Engineer: What surface does our minibinder cover on nogalonic acid methyl ester cyclase from Streptomyces nogalater?

The target is: MVSAFNTGRTDDVDEYIHPDYLNPATLEHGIHTGPKAFAQLVGWVRATFSEEARLEEVRIEERGPWVKAYLVLYGRHVGRLVGMPPTDRRFSGEQVHLMRIVDGKIRDHRDWPDFQGTLRQLGDPWPDDEGWRP

The 65-residue starting binder is: MTKREQNLAFLVRQYRSAREVAADGDAPDMSDVIPQNARYLRNFRKRYGKSDPKAARIIDEVLAA

Folding the sequences together gives this model.
């Protein structure tokens, strides 16, 4: 998984991504399930955080069919991130990823970034229309 | 939606997603993720709750559930 994010190569993702793969955070994007949804997520990450974006593995925990991964994302904010238009700032942020392995492939995938810490690095920990920062 | 409204919606979704996983008895421990995301919501409420009472009510309802 990490290699796809770091290289942008998605031609072999069906070897480790389950046909029913789902990350609920991607439901607002075009492709919702399967290896194509994972490839779409890889593309989104690189479009949002640049082609130089990197995930670094810190720790992996396994429990039965579950894998919990502690990663750090390094990137440059070049695309829209949630409510934030691009700032062109570099950042690093911890992420927790949770995956369920089914039939030897990743089927369920969720992730939790350090959202507030990331936004702080991008210039405002809680950016808005500046209504409370005269 | 404003930038603030989009960020709040994201934080609510992230907190609920972590709670949903924790409700699965076979899933890994979420005692690190759930409090972290609850803190994001509380910090948002602290910063914007007076000027955005709707956001404050949303956060209170989410954390009370």
């Amino acid at each position: 998984m990490v290699s796809a994010f770091n290289t942008g190569r998605t031609d072999d993702v069906d070897e480790y991504i389950h046909p029913d793969y789902l990350n609920p955070a991607t439901l607002e994007h075009g492709i919702h399930t399967g290896p194509k949804a994972f490839a779409q997520l890889v593309g989104w990450v690189r479009a949002t955080f640049s082609e130089e974006a990197r995930l670094e593995e810190v720790r992996i925990e396994e429990r039965g069919p579950w894998v919990k991964a502690y990663l750090v994302l390094y990137g440059r904010h070049v695309g829209r991130l949630v409510g934030m238009p691009p700032t062109d700032r570099r950042f690093s942020g911890e992420q927790v990823h949770l995956m369920r392995i089914v039939d030897g492939k990743i089927r369920d995938h969720r992730d939790w970034p350090d959202f507030q810490g990331t936004l702080r690095q991008l210039g405002d920990p809680w950016p808005d229309d500046e209504g409370w920062r005269p | 939606m404003t930038k603030r409204e989009q960020n709040l919606a994201f934080l609510v979704r992230q907190y609920r997603s972590a709670r949903e996983v924790a409700a699965d008895g076979d899933a890994p421990d979420m005692s690190d993720v759930i409090p972290q995301n609850a803190r994001y919501l509380r910090n948002f409420r602290k910063r914007y709750g007076k000027s955005d009472p709707k956001a404050a009510r949303i956060i209170d309802e989410v954390l009370a559930a």

Analyst: It lays two helices and their connecting loop over target strands bearing Trp66, Leu98, Arg110 and Trp112, and reaches nearby Val82, Phe115 and Trp126. All structures and binding effects here come from computation, not measurement.

Engineer: Each round starts from the working design, our best so far. What is the expected outcome of changing binder arginine 47 to tryptophan?

Analyst: Probably unchanged binding. In the second helix, arginine rests against target Trp126. Tryptophan spreads onto target Pro125, Pro127, Trp132 and Arg133 too, without evident benefit, so arginine stays.

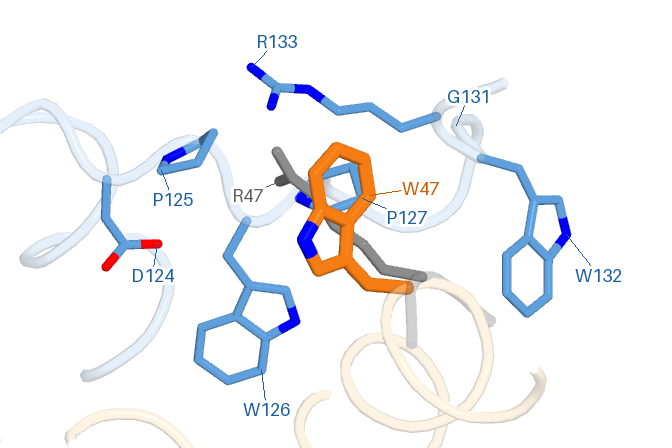
Arginine 47 to tryptophan, old side chain gray and new orange, with target residues including Trp126 and Trp132 in blue. Here and below, any dashes link polar atoms that lie close in one sampled model; the text follows the consensus of the predictions, so the two can differ.

Engineer: Is serine 51 to glutamate an upgrade or a downgrade?

Analyst: Neither; a predicted sideways move. This second-helix position has no lasting target contact with either side chain, and we keep serine.

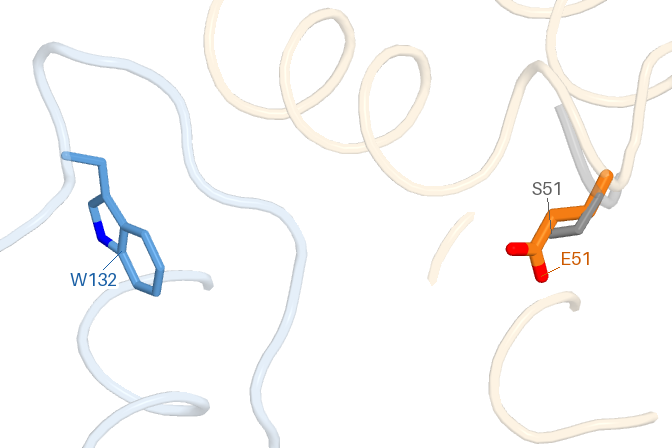
Serine 51 to glutamate, with target Trp132.

Engineer: What's the verdict on valine 21 to alanine, tyrosine 40 to phenylalanine and arginine 47 to lysine?

Analyst: Neutral, with computed binding about the same. In the first helix, Ala21 keeps target Trp112 but loses Leu98 and Arg110. In the second, Phe40 retains its packing but lacks the hydroxyl for hydrogen bonding to target Asp114, while Lys47 only grazes target Trp126 and Asp128. The set isn't kept.

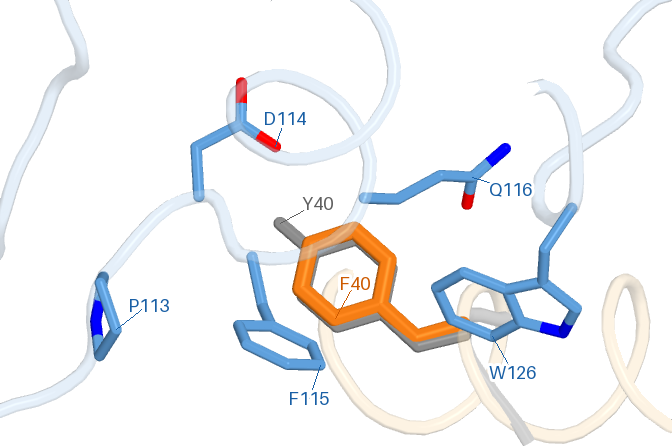
Tyrosine 40 to phenylalanine, with target Asp114, Phe115 and Gln116.

Engineer: Tell me what glutamine 6 to glutamate does to affinity.

Analyst: It raises predicted affinity slightly. This first-helix residue still lies against target Val82 and Gly83, and adds a salt bridge to Arg80 and a hydrogen bond to Gly83's backbone. Pairing opposite charges may help a little. Glu6 joins the working design.

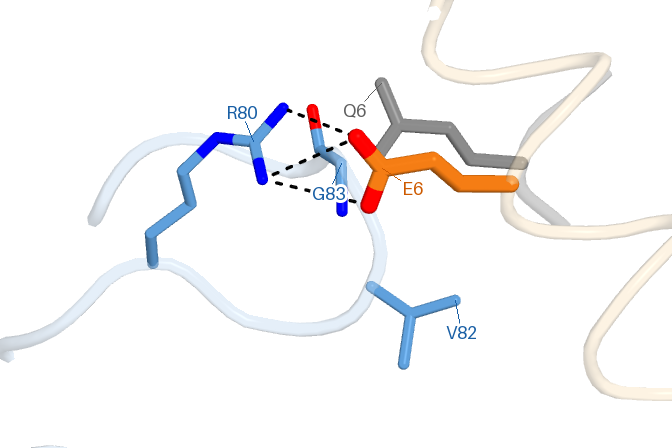
Glutamine 6 to glutamate, with target Arg80, Val82 and Gly83.

Engineer: Would lysine 3 to alanine be a gain or a loss?

Analyst: Neither one, as modelled. Near the start of the first helix, lysine touches target Gly83 and Met84 and pairs with Asp124. Alanine touches Gly83 and Pro127, so that salt bridge seems dispensable. The working design stands.

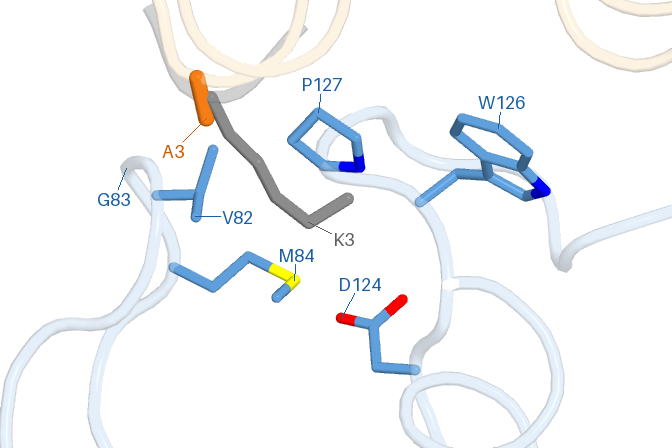
Lysine 3 to alanine, with target Gly83, Asp124 and Pro127.

Engineer: What should we expect from lysine 3 to alanine, asparagine 7 to tyrosine and valine 21 to methionine?

Analyst: Probably unchanged binding. In the first helix, Asn7 touches target Phe115; tyrosine also reaches Trp126, Pro127 and Trp132 and hydrogen bonds to Gln116. Met21 adds target Trp66 and Trp112, and Ala3 shifts to target Gly131. Binder positions 3 and 6 lose their salt bridges, possibly offsetting the added packing. The set isn't adopted.

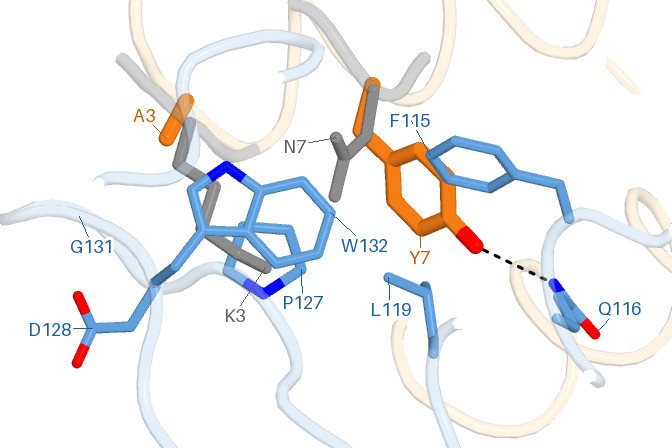
Asparagine 7 to tyrosine and lysine 3 to alanine, with target Phe115, Gln116, Gly131 and Trp132.

Engineer: Is alanine 18 to tryptophan an upgrade or a downgrade?

Analyst: A predicted downgrade. This first-helix alanine sits against target Trp112. Tryptophan also reaches Leu98, Arg110 and Asp111, but binder Gln14 and Ser17 lose backbone hydrogen bonds to target Trp112 and Arg110. The bulky ring may displace the helix, and alanine stays.

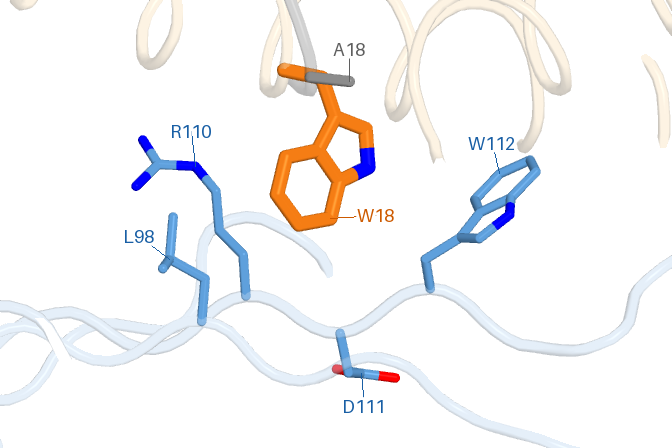
Alanine 18 to tryptophan, with target Leu98, Arg110 and Trp112.

Engineer: What's the verdict on glutamine 36 to alanine?

Analyst: Neutral; expected binding is about the same. This second-helix glutamine only brushes target Asp114, and alanine makes no stable contact, so there seems little to lose. We retain glutamine.

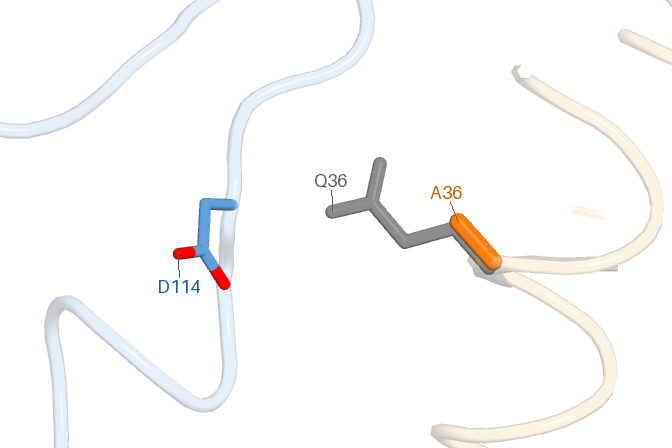
Glutamine 36 to alanine, with target Asp114.

Engineer: Tell me what asparagine 43 to valine does to affinity.

Analyst: It lowers computed affinity. From the second helix, asparagine hydrogen bonds to target Gln116 and the backbone of Asp129. Valine's side chain cannot hydrogen bond and leans on target Trp126 instead. The site appears to prefer a polar group, and Asn43 stays.

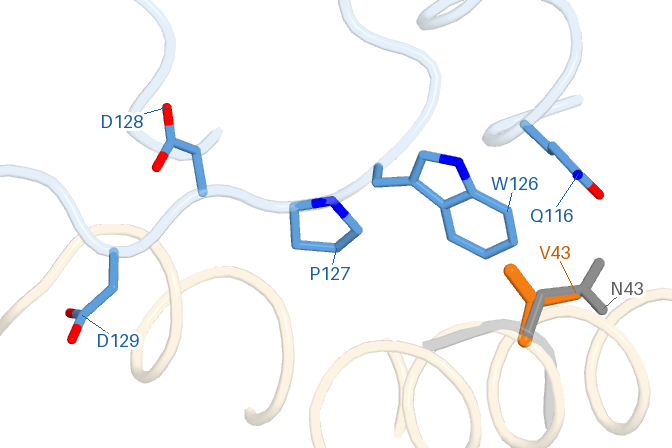
Asparagine 43 to valine, with target Gln116, Trp126 and Asp129.

Engineer: Would asparagine 7 to tyrosine, valine 21 to methionine and alanine 27 to valine be a gain or a loss?

Analyst: A predicted loss. Tyr7 extends from target Phe115 to Leu119, Trp126 and Trp132, Met21 adds target Trp66 and Trp112, and Val27 in the loop adds target Leu98. However, binder Lys3 loses its salt bridge to target Asp124 and approaches Arg80, another positive charge. Repulsion or crowding could contribute, but no substitution can be singled out. The set is dropped.

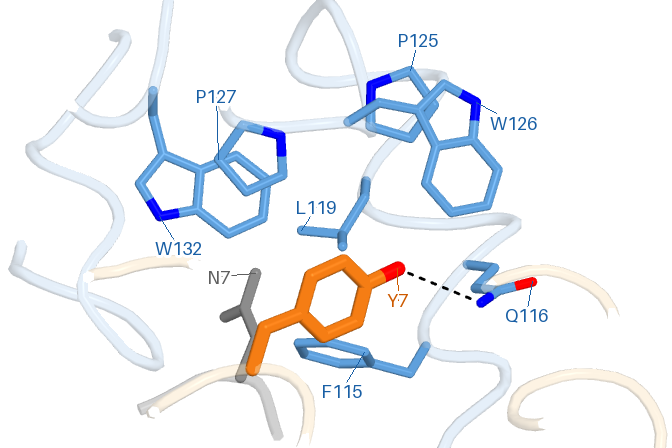
Asparagine 7 to tyrosine, with target Phe115, Leu119, Trp126 and Trp132.

Engineer: What is the expected outcome of glutamate 6 to serine?

Analyst: Probably unchanged binding. Serine keeps target Val82 but gives up Arg80 and Gly83, while binder Asn7 gains hydrogen bonds that may compensate. The salt bridge therefore looks like a modest contributor at most. Glu6 remains.

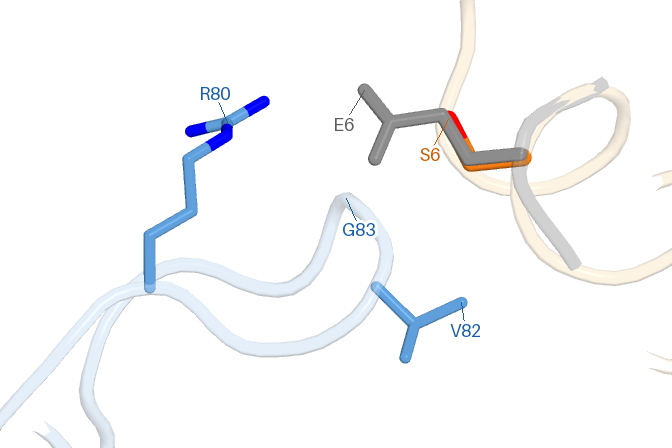
Glutamate 6 to serine, with target Arg80, Val82 and Gly83.

Engineer: Is glycine 25 to glutamate an upgrade or a downgrade?

Analyst: A slight upgrade in modelled binding. This loop glycine hardly meets target Arg63, whereas glutamate hydrogen bonds to it through the binder's backbone. No salt bridge appears, so replacing flexible glycine may simply steady the loop. Glu25 is carried forward.

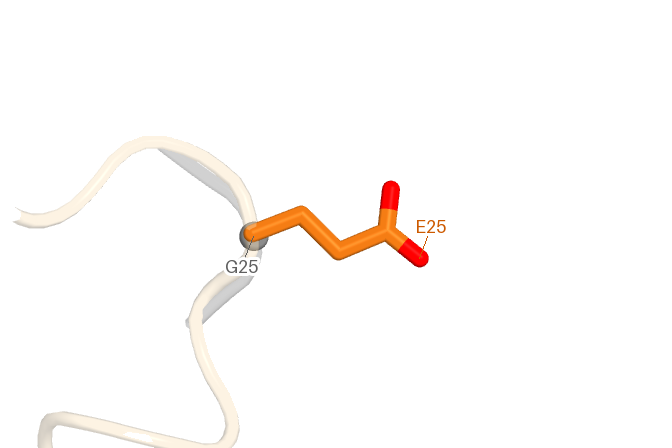
Glycine 25 to glutamate, with no target residue near enough to be drawn.

Engineer: What's the verdict on glutamate 6 to alanine, lysine 46 to tyrosine and arginine 47 to tryptophan?

Analyst: Unfavourable, with weaker predicted binding. Ala6 keeps only target Val82. In the second helix, Tyr46 loses lysine's contacts with target Pro127 and the Asp128 backbone, and Trp47 keeps target Trp126 but not Pro127. These losses may add up, though their shares are unknown. None is kept.

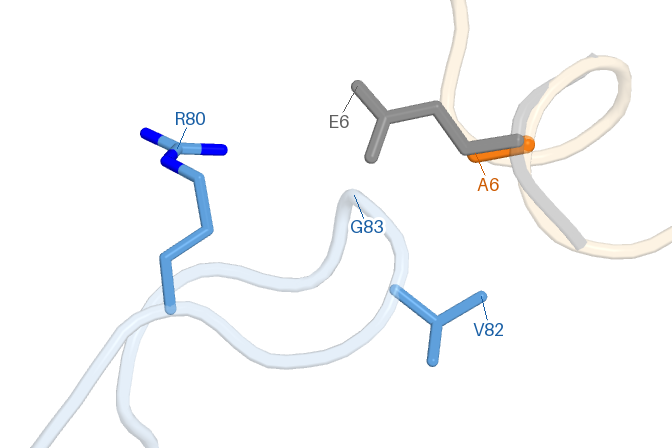
Glutamate 6 to alanine, with target Arg80, Val82 and Gly83.

Engineer: Tell me what glutamate 20 to tyrosine, valine 33 to isoleucine and phenylalanine 44 to methionine do to affinity.

Analyst: They lower expected affinity. In the first helix, Glu20 forms a salt bridge with target Arg110, which tyrosine merely skims. In the second, Ile33 still meets target Val96 and Trp112, and Met44 still meets target Trp126. The lost charge pair is a plausible cause, though this round doesn't isolate it. The working design stands.

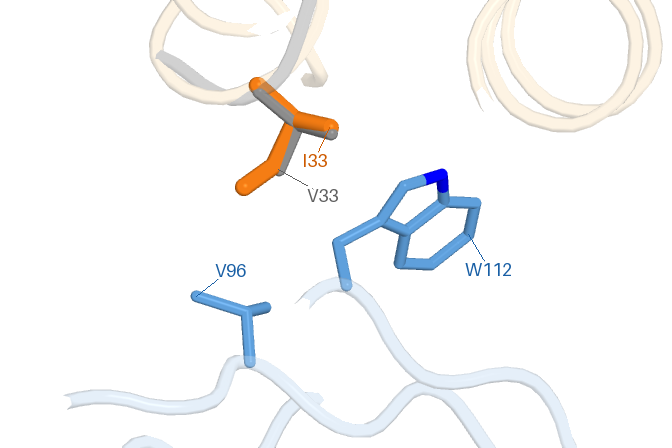
Valine 33 to isoleucine, with target Val96 and Trp112.

Engineer: Would lysine 3 to alanine, asparagine 7 to tyrosine and tyrosine 40 to phenylalanine be a gain or a loss?

Analyst: A large predicted gain, and all three enter the working design. Where Asn7 touches target Phe115 and Trp126, tyrosine adds Leu119, Pro127, Trp132 and a hydrogen bond to Gln116. A ring with a polar tip plausibly suits that largely nonpolar patch. Ala3 moves to target Gly131. Phe40 stays against target Asp114 and Gln116, exchanging tyrosine's hydrogen bonds for a backbone bond to Gln116.

Each substitution has appeared before without a gain, so credit belongs to the combination. Both earlier Tyr7 variants carry Met21 and lack Glu25 and Phe40, any of which might matter.

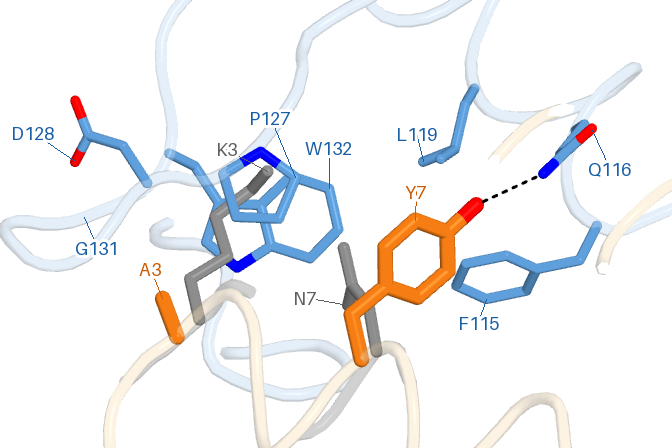
Asparagine 7 to tyrosine and lysine 3 to alanine, with target Phe115, Gln116, Leu119, Gly131 and Trp132.

Engineer: What should we expect from alanine 27 to glutamine, proline 28 to methionine and glutamine 36 to histidine?

Analyst: Probably greatly diminished binding. Ala27 rests on target Trp66 and bonds through its backbone to Arg63; glutamine only grazes them. Met28 retains proline's contacts with target Trp66, Lys68 and Leu98 but lacks its rigidity, and His36 loses target Asp114. A disturbed binder loop is one possible explanation. The set is discarded.

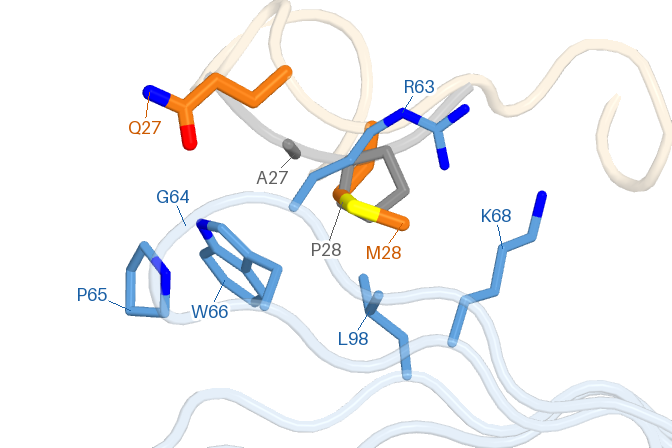
Proline 28 to methionine and alanine 27 to glutamine, with target Arg63, Trp66, Lys68 and Leu98.

Engineer: Are glutamine 14 to leucine, glutamate 25 to glutamine and arginine 47 to valine together an upgrade or a downgrade?

Analyst: A large computed downgrade. In the first helix, Leu14 stays on target Trp112 but cannot make glutamine's hydrogen bond to the Asp111 backbone. Gln25 loses target Arg63, and Val47 moves from target Trp126 to Asp128 and Trp132. Any of these could contribute, and none is retained.

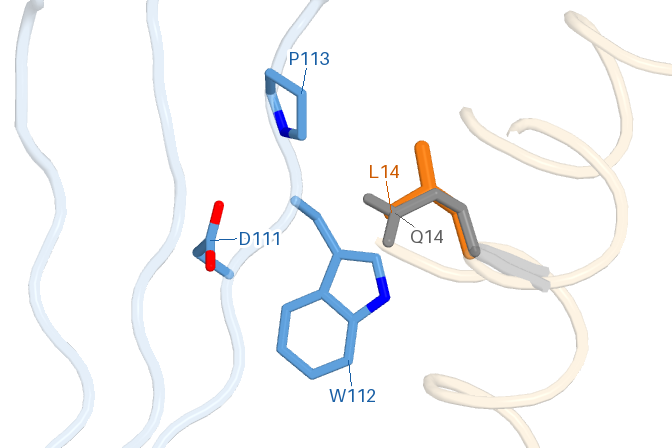
Glutamine 14 to leucine, with target Asp111, Trp112 and Pro113.

Engineer: What's the verdict on arginine 47 to lysine alone?

Analyst: Unfavourable, with weaker modelled binding. Both are positive and touch target Trp126, so the local contacts don't explain it. Farther away, binder Thr2, Ala3 and Arg4 lose contacts with target Asp129, Gly131 and Asp128, respectively. Arginine stays.

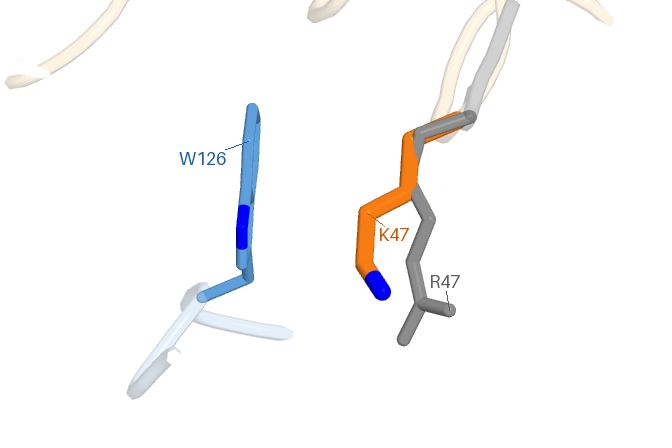
Arginine 47 to lysine, with target Trp126.

Engineer: Tell me what tyrosine 7 to glutamine, valine 21 to alanine and arginine 47 to lysine do to affinity.

Analyst: They lower predicted affinity sharply. Gln7 meets only target Val82 and Phe115, giving up the ring's broad packing, and Ala21 loses target Leu98 and Arg110. Lys47 gains a salt bridge to target Asp124. Lost packing probably matters, but Lys47 is unfavourable alone, so we can't blame position 7 by itself. The set is dropped.

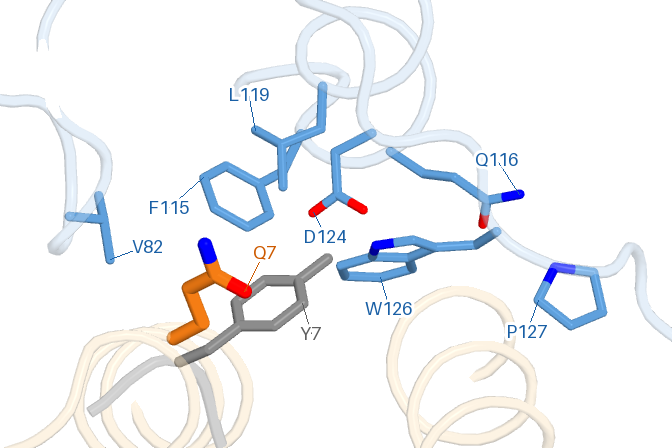
Tyrosine 7 to glutamine, with target Val82, Phe115, Gln116 and Trp126.

Engineer: Which design comes out best overall?

Analyst: The one combining glutamine 6 to glutamate, glycine 25 to glutamate, lysine 3 to alanine, asparagine 7 to tyrosine and tyrosine 40 to phenylalanine. It is predicted to bind far better than the start, with a confidently modelled interface.

Its sequence is: MTAREEYLAFLVRQYRSAREVAADEDAPDMSDVIPQNARFLRNFRKRYGKSDPKAARIIDEVLAA

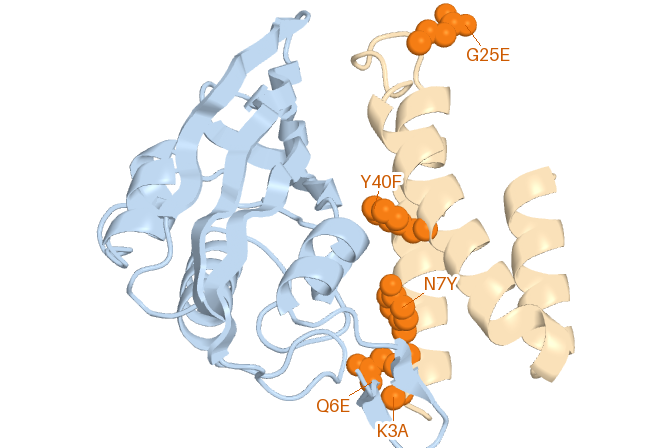
The whole final complex, target pale blue and binder pale orange, with side chains that differ from the start as orange spheres.

Engineer: What does this target want from a binder?

Analyst: The predictions favour aromatic Tyr7 against target Phe115, Leu119, Trp126 and Trp132, in combination with Ala3 and Phe40. Over target Trp112, they favour small Ala18, with nonpolar Val21 and Val33 supplying further packing. Compact Ala27 and rigid Pro28 appear to suit target Trp66.

Around that packing, they favour matched polar groups: Asn43 for target Gln116 and, on evidence from combined substitutions, Gln14 for the target's Asp111 backbone and acidic Glu20 for target Arg110. Binder Glu6 and Glu25 each help slightly, and the best design prefers arginine to lysine at position 47.

They argue against bulk at binder position 18, nonpolar valine at 43 and, less certainly, reshaping the loop at 27 and 28. Extra contact alone is a poor guide, since larger side chains often touch more of this target without improving predicted binding.